Side-chain substitutions in a nanobody designed against hemerythrin

The target is a hemerythrin from Colwelliaceae, possibly a single domain of the protein: MSLIEWDHAKLSVGIESIDREHQVIVEFINDIAKNINKNAPADYLEMLFDRLISYTQYHFASEEAYFKHLSMQDVLLHRLQHKHFIEQLYAYKMDVHHNVTTVLLDNLLDWFVSHIQSEDRKLIQAINK

The starting binder is a nanobody (VHH): QVQLQESGGGLVQAGGSLRLSCAASGSIIPIEFSGWYRQAPGKEREFVAGILGNGKTYYADSVKGRFTISRDNAKNTVYLQMNSLKPEDTAVYYCAVEALVPVSPGSNDPDLEKYWGQGTQVTVSS

Computed backbone of the complex, before any changes:
């Protein structure tokens, strides 16, 4: 299992503010993984998840402001992926003491990277065209 | 830019109380997180208390029931009320704030910025 380091060449979507927001989300996930490995107290882990959820909702709102550039089908798909990611974060938060491991966080991070490389890039390409 | 000014530290007898303040100033969009951390000599910095923008609070086990974090949004100030102080609470206390700040004047694209105070000494004598 591994944490992801930010690789600008692989992960940039071409808009500086969105790239910074993606980096913040990656940093939050990496920080949660580090604290799980240190056996951090439950309240601290819950706080980290709540901070990640709050920031992710802000980030998704930033992206959704650009949805006027997408087809209706692409908007629906993108919103569904955002909803799914938030639901997964809440599910992990609820299980922070029992079932959340760095392996589960690595899977979450892989999903997020896939989302960036597919739907977010599609959005940015639509903005630029 | 956000600037943090901590106050309220000092010397107090065991069993006493102190109230720390951390005032944020500068061009500010709403604060997303405020927290207090502490570091005793020879020890790692540890989390003490935190408050999110929605008002939810979090406490380290060692301070639950004795410390209360609160925020005055009108003054952009976060407080830590410390009651029933113990010698083990002796440390430098640091305020931390995360806020959305415009990347440039007049921009609609804020960035999440993290800020730390300089620290204020709390000393609890027995």
């Amino acid at each position: 299992m591994s944490l992801i380091e930010w690789d600008h060449a692989k992960l940039s979507v071409g808009i500086e503010s969105i790239d910074r927001e993606h980096q913040v989300i990656v940093e939050f996930i990496n920080d949660i993984a580090k604290n799980i490995n240190k056996n951090a107290p439950a309240d601290y882990l819950e706080m980290l998840f709540d901070r990640l959820i709050s920031y992710t909702q802000y980030h998704f709102a930033s992206e959704e402001a650009y949805f006027k550039h997408l087809s209706m089908q692409d908007v629906l798909l993108h919103r569904l992926q955002h909803k799914h990611f938030i639901e997964q974060l809440y599910a992990y938060k609820m299980d922070v003491h029992h079932n959340v491991t760095t392996v589960l966080l690595d899977n979450l991070l892989d999903w997020f990277v896939s989302h960036i490389q597919s739907e977010d890039r599609k959005l940015i390409q639509a903005i630029n065209k | 830019q956000v600037q943090l000014q901590e106050s309220g530290g000092g010397l107090v007898q065991a069993g006493g109380s102190l109230r720390l303040s951390c005032a944020a100033s500068g061009s500010i969009i709403p604060i997303e997180f405020s927290g207090w951390y502490r570091q005793a000599p020879g020890k790692e910095r540890e989390f003490v208390a935190g408050i999110l923008g929605n008002g939810k609070t979090y406490y380290a086990d060692s301070v639950k029931g004795r410390f209360t974090i609160s925020r005055d949004n009108a003054k952009n100030t976060v407080y830590l009320q410390m009651n029933s102080l113990k010698p083990e609470d002796t440390a430098v206390y640091y305020c931390a704030v995360e806020a959305l700040v415009p990347v440039s004047p007049g921009s609609n694209d804020p960035d999440l910025e993290k800020y730390w105070g300089q620290g204020t000494q709390v000393t609890v004598s027995s």

Residues are numbered sequentially along each chain, not by an antibody convention. All structures here are modeled, so every effect on binding is a prediction rather than a measurement.

The site lies on the target's helices and mixes charged and nonpolar surface. The target offers acidic Asp43, Glu46 and Asp50, basic Arg20, Arg51 and Lys93, and the aromatic or nonpolar side chains of Phe28, Tyr44, Met47, Tyr55 and Tyr58. The nanobody meets them with its three CDR loops and part of its framework. Each mutant is compared with the parent sequence, meaning the best design up to that point.

The first mutant carries Y58R in CDR2 and shows a large predicted loss. The binder's Tyr58 lies against target Glu46, Met47 and Asp50 and forms a hydrogen bond to Asp50. With arginine, the complex cannot be modeled reliably. A positive charge looks attractive beside two acids, but it apparently cannot replace the ring and its hydroxyl group.

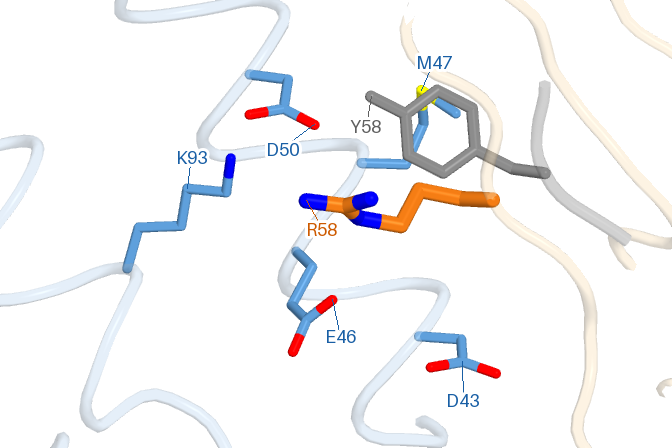
Y58R with target Asp43, Glu46, Met47, Asp50 and Lys93; close-ups show the old side chain in gray, the new one in orange and target residues in blue. Only one of the repeated predictions is pictured each time, with dashes for its possible hydrogen bonds; some don't hold up in repeat predictions, and the text doesn't count them.

One position along, Y59R leaves predicted affinity about the same. Tyrosine and arginine both only graze target Asp43, and the added charge yields no salt bridge. The parent sequence stays as it is.

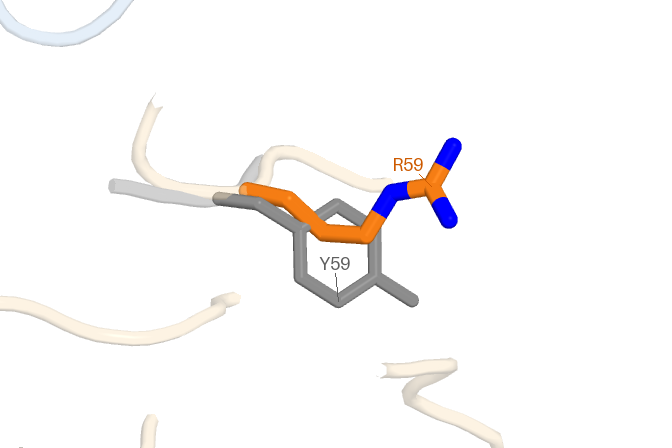
Y59R, with no target residue near enough to draw.

The Y58S mutant is a far poorer predicted binder, with no dependable placement on the target. Serine keeps a hydroxyl, but it is probably too short to reach target Asp50 as tyrosine does, and it offers little surface to Glu46 and Met47. Taken with Y58R, this suggests that the ring matters both for packing and for positioning the hydrogen bond. The binder keeps Tyr58.

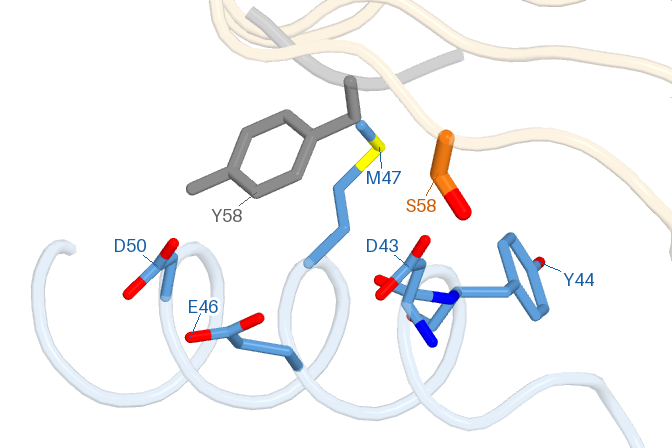
Y58S with target Asp43, Tyr44, Glu46, Met47 and Asp50.

In CDR3, E98W is predicted to destabilize the complex severely. The binder's Glu98 forms a salt bridge with target Arg51, whereas the tryptophan mutant settles into no convincing binding mode. The substitution removes a complementary charge and adds considerable bulk, and either could be responsible. It is not kept.

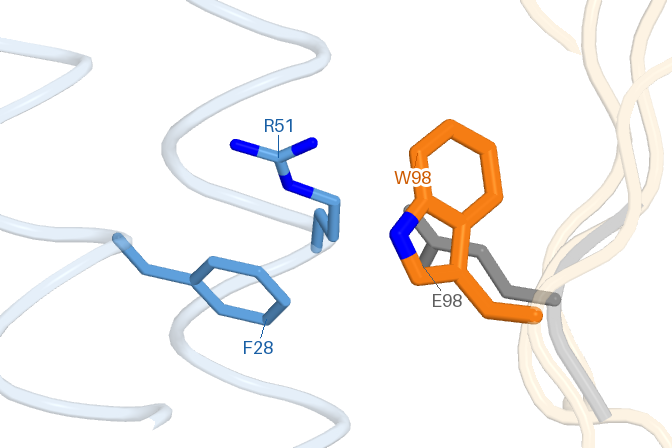
E98W beside target Phe28 and Arg51.

For L100V, also in CDR3, the predicted effect is strongly negative. The binder's Leu100 rests against the target's Tyr58, and with valine the arrangement of the two proteins becomes uncertain. Valine is shorter and branches next to the backbone, so it may fail to reach the ring or may alter the loop. Hydrophobic character alone seems insufficient, and leucine stays.

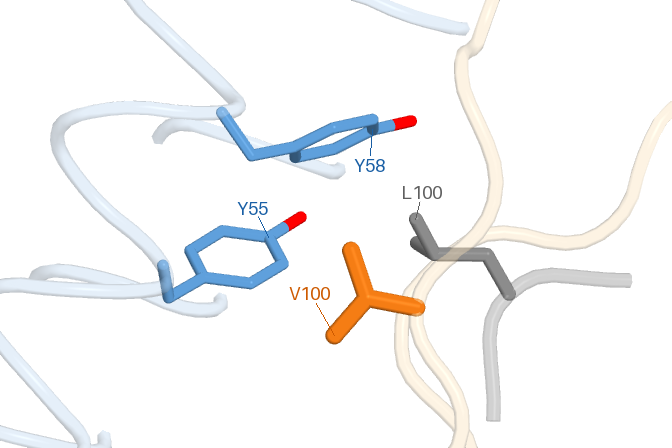
L100V beside target Tyr55 and Tyr58.

With K56R in CDR2, predicted affinity is lower. The binder's Lys56 forms salt bridges with target Glu46 and Asp50 while sitting near the like charge of target Lys93. Arginine preserves the positive charge, yet in this parent sequence it gives no trustworthy model of the complex, so there are no new contacts to explain the loss. Lysine is retained.

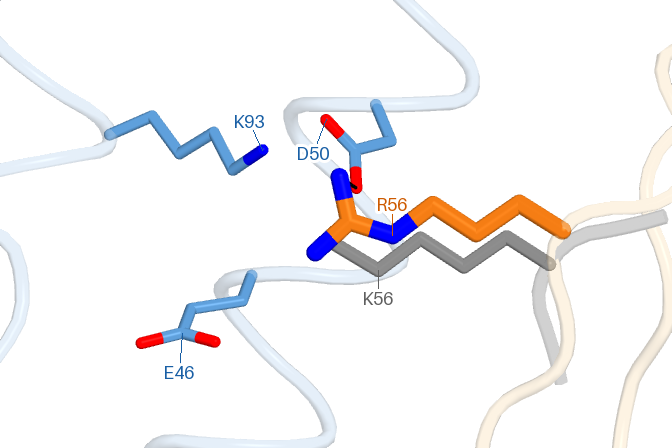
K56R with target Glu46, Asp50 and Lys93.

The CDR1 substitution E32L gives a predicted gain. The binder's Glu32 only brushes target Ser54, while leucine brushes both Ser54 and Tyr55. Elsewhere, the binder's Tyr58 loses its packing against target Glu46. These contacts explain little, although a nonpolar side chain may suit the neighborhood of an aromatic ring better than an unpaired charge, which is costly to shield from water. This mutant becomes the parent sequence.

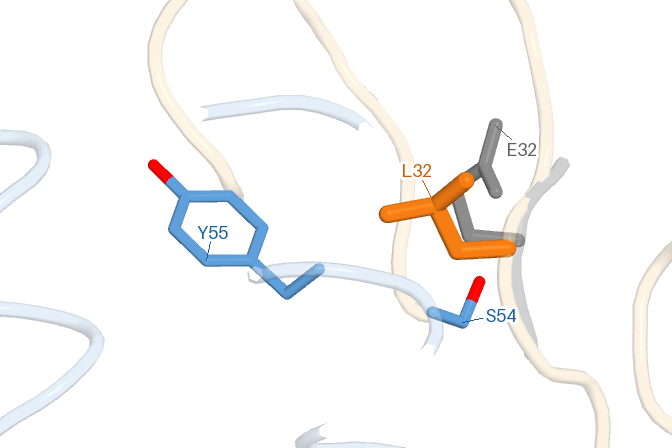
E32L beside target Ser54 and Tyr55.

Adding P30N, also in CDR1, makes a better predicted binder. Neither proline nor asparagine has a lasting contact with the target, but in CDR3 the binder's Pro110 gains a backbone hydrogen bond to target Arg20. The effect is presumably indirect: proline restricts the backbone, and replacing it may let the loops settle differently. The parent sequence now carries E32L and P30N.

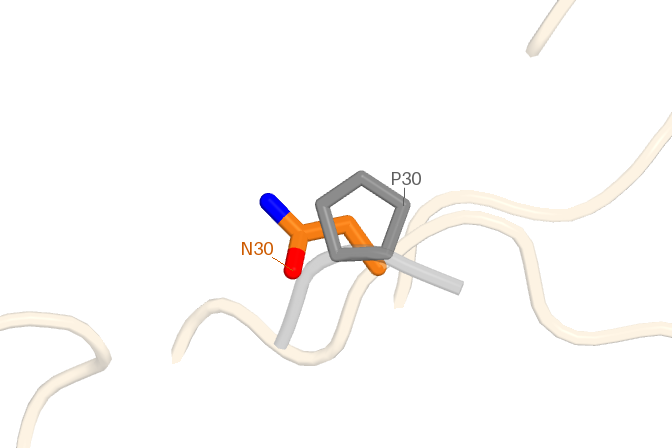
P30N, with no target residue within drawing distance.

The E98D mutant shows essentially no predicted change. Aspartate is one methylene group shorter than glutamate but still forms the salt bridge with target Arg51. Elsewhere, binder Tyr37 gains a hydrogen bond to target Tyr44, and binder Pro110 exchanges its hydrogen bond to Arg20 for packing against the target's Tyr58. The contrast with tryptophan suggests that an acid suits this position, with some latitude in length. Glu98 remains.

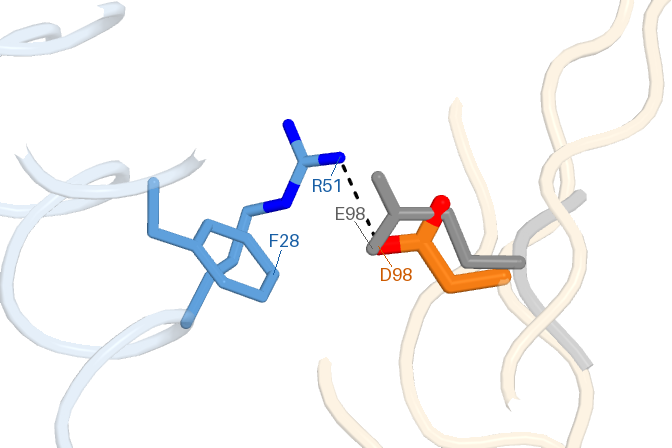
E98D with target Phe28 and Arg51.

The predicted effect of E113Y in CDR3 is neutral. Neither side chain consistently touches the target, which probably explains why exchanging a charge for an aromatic ring matters so little. The substitution is not carried forward.

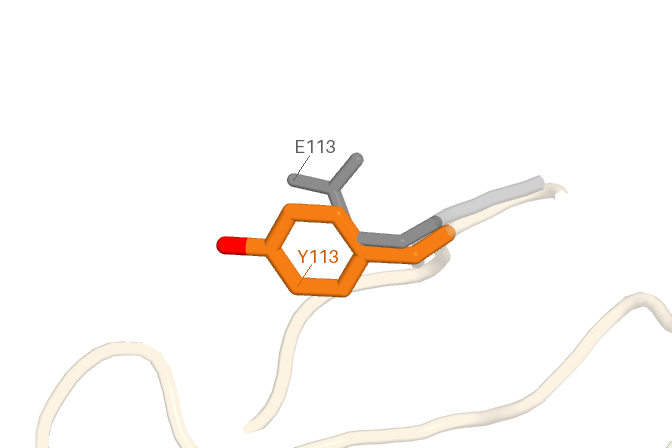
E113Y, with no target residue close enough to appear.

At binder position 32, L32I brings a predicted loss. In the parent sequence, Leu32 makes light contact with target Tyr55, whereas isoleucine makes light contact with Ser54 instead. The two side chains are isomers, so shape is the likely difference: branching nearer the backbone may direct isoleucine away from the ring. Such faint contacts leave this explanation tentative. Leucine is kept.

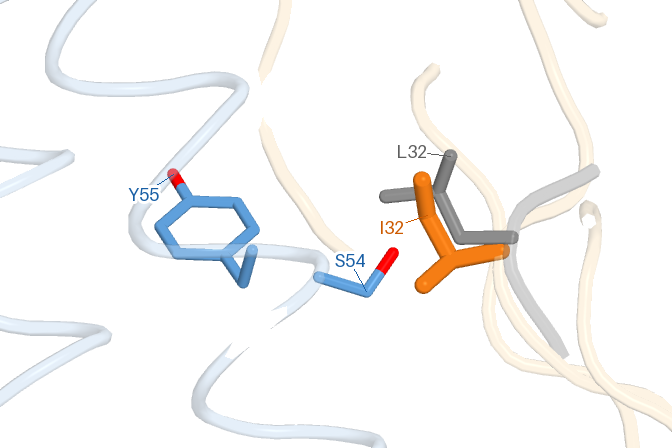
L32I with target Ser54 and Tyr55.

The neighboring substitution F33V is predicted to stabilize the complex. Valine sits against target Met47 and Arg51, just as phenylalanine does. The new contacts arise around it, as binder Leu32 now packs against target Phe28 and Arg51, and framework Tyr37 against target Tyr44. A plausible reading is that the smaller side chain lets its neighbors approach the helices more closely. F33V joins E32L and P30N in the parent sequence.

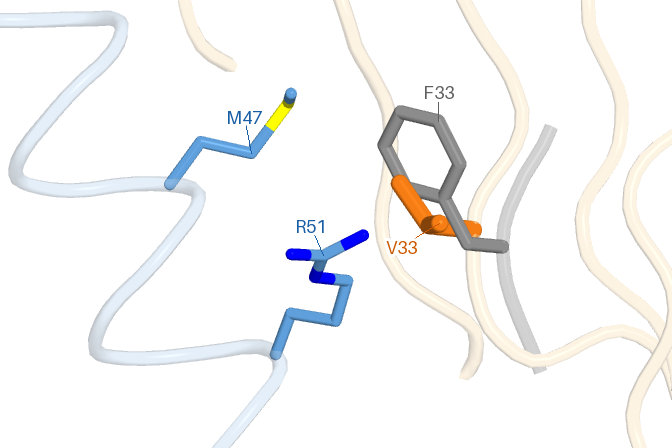
F33V beside target Met47 and Arg51.

With V101A in CDR3, there is neither a predicted gain nor a predicted loss. Valine has no persistent contact with the target, and neither does alanine. Compare the adjacent Leu100, which does touch the target: the cost of shortening a side chain seems to depend on what it reaches. The parent sequence keeps Val101.

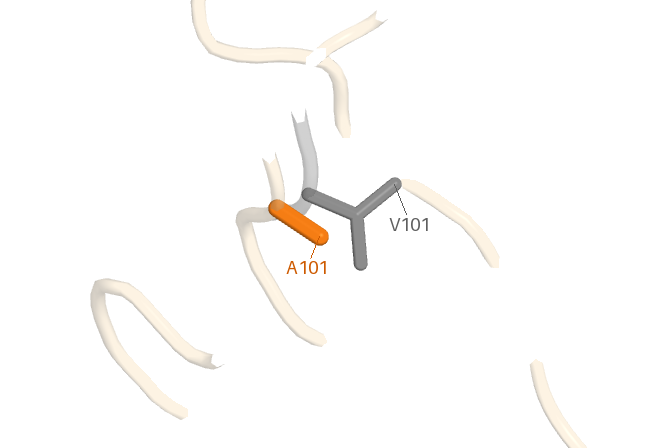
V101A, with no target residue near enough to show.

Tested in the parent sequence that contains Val33, E98D again leaves predicted affinity about level. Here the binder's Glu98 lies against target Phe28 as well as pairing with Arg51. Aspartate gives up the Phe28 contact but holds the salt bridge, which suggests that the charge pair is the more important interaction. Glutamate stays.

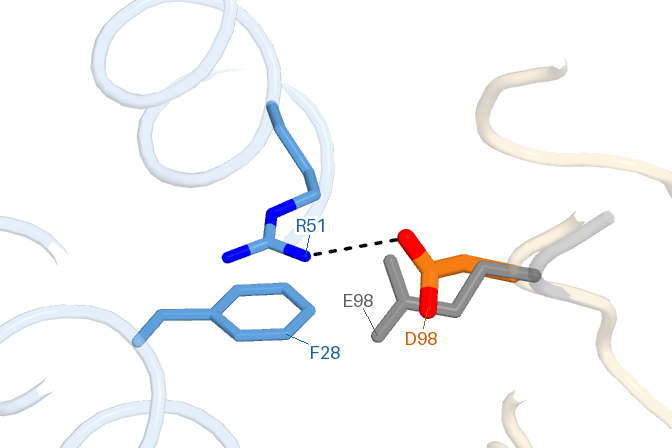
E98D in the Val33 background, with target Phe28 and Arg51.

In this same parent sequence, K56R has no appreciable predicted effect. Arginine reproduces lysine's salt bridges to target Glu46 and Asp50, along with its closeness to target Lys93. Because the same substitution gives a predicted loss in the starting design, its effect appears to depend on the rest of the binder. Perhaps the altered CDR1 makes the interface more tolerant. Arginine is not adopted.

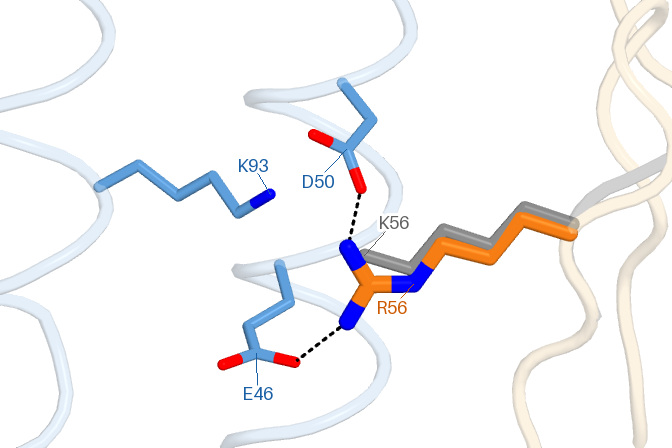
K56R in the Val33 background, with target Glu46, Asp50 and Lys93.

The Y59L mutant is a comparable predicted binder to its parent. The binder's Tyr59 now makes a backbone hydrogen bond to target Asp43, and leucine leaves only a glancing contact with that residue. As with Y59R, the identity of this side chain seems to matter little, and the parent sequence is unchanged.

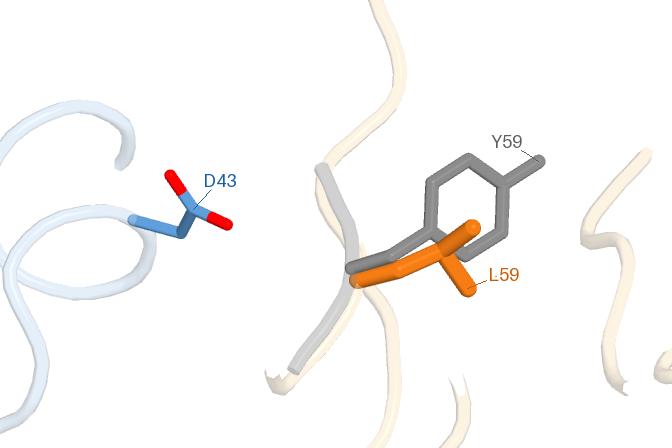
Y59L beside target Asp43.

In CDR3, D111N is predicted neither to stabilize nor to destabilize the complex. Although binder Asp111 forms a salt bridge with target Arg20 in the starting design, it hardly meets that residue in the current parent sequence, and asparagine behaves likewise. Removing the charge therefore probably sacrifices little. Asp111 is retained.

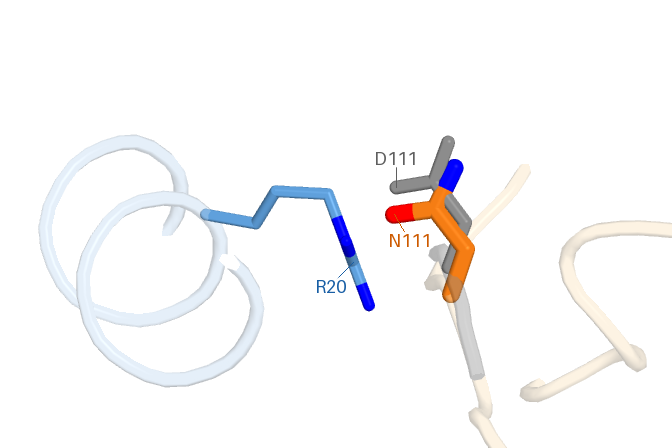
D111N beside target Arg20.

The best design overall carries P30N, E32L and F33V. Its predicted affinity is far higher than that of the starting nanobody, and its interface is modeled with confidence. Its sequence is: QVQLQESGGGLVQAGGSLRLSCAASGSIINILVSGWYRQAPGKEREFVAGILGNGKTYYADSVKGRFTISRDNAKNTVYLQMNSLKPEDTAVYYCAVEALVPVSPGSNDPDLEKYWGQGTQVTVSS

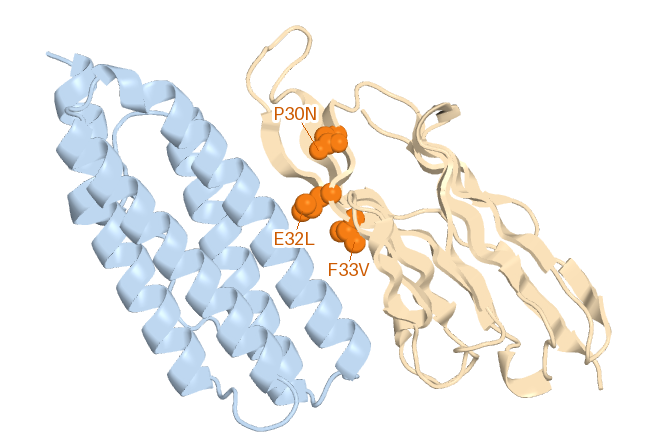
The whole final complex, with the target in pale blue, the binder in pale orange and the side chains that differ from the start as orange spheres.

Against this target, the predictions favor a binder that matches charges locally and packs closely between them. In CDR2, they favor tyrosine at position 58, covering target Glu46, Met47 and Asp50 and hydrogen bonding to Asp50, and a positive side chain at position 56, where lysine is the more dependable choice. In CDR3, they favor an acid at position 98 to pair with target Arg51, and leucine at position 100 to meet the target's Tyr58. In CDR1, they favor leucine at position 32 against target Phe28, Arg51 and Tyr55, a compact valine at position 33 against Met47 and Arg51, and asparagine over proline at position 30.

Other modeled contacts complete the interface, though no mutant tests them directly. Binder Tyr37 and Phe47 lie against target Tyr44, with Phe47 also meeting Met47. Binder Leu52 covers target Asp50 and Arg51, and binder Leu112 covers target Val24, Phe28 and Tyr55. Salt bridges join binder Lys64 to target Asp43 and binder Asp109 to target Arg20.

The predictions argue against replacing the binder's ring at position 58 with arginine or serine, exchanging the acid at 98 for a bulky aromatic, or putting valine at 100 or isoleucine at 32, however conservative those last two look. The substitutions tried at binder positions 59, 101, 111 and 113 are tolerated but offer no predicted gain.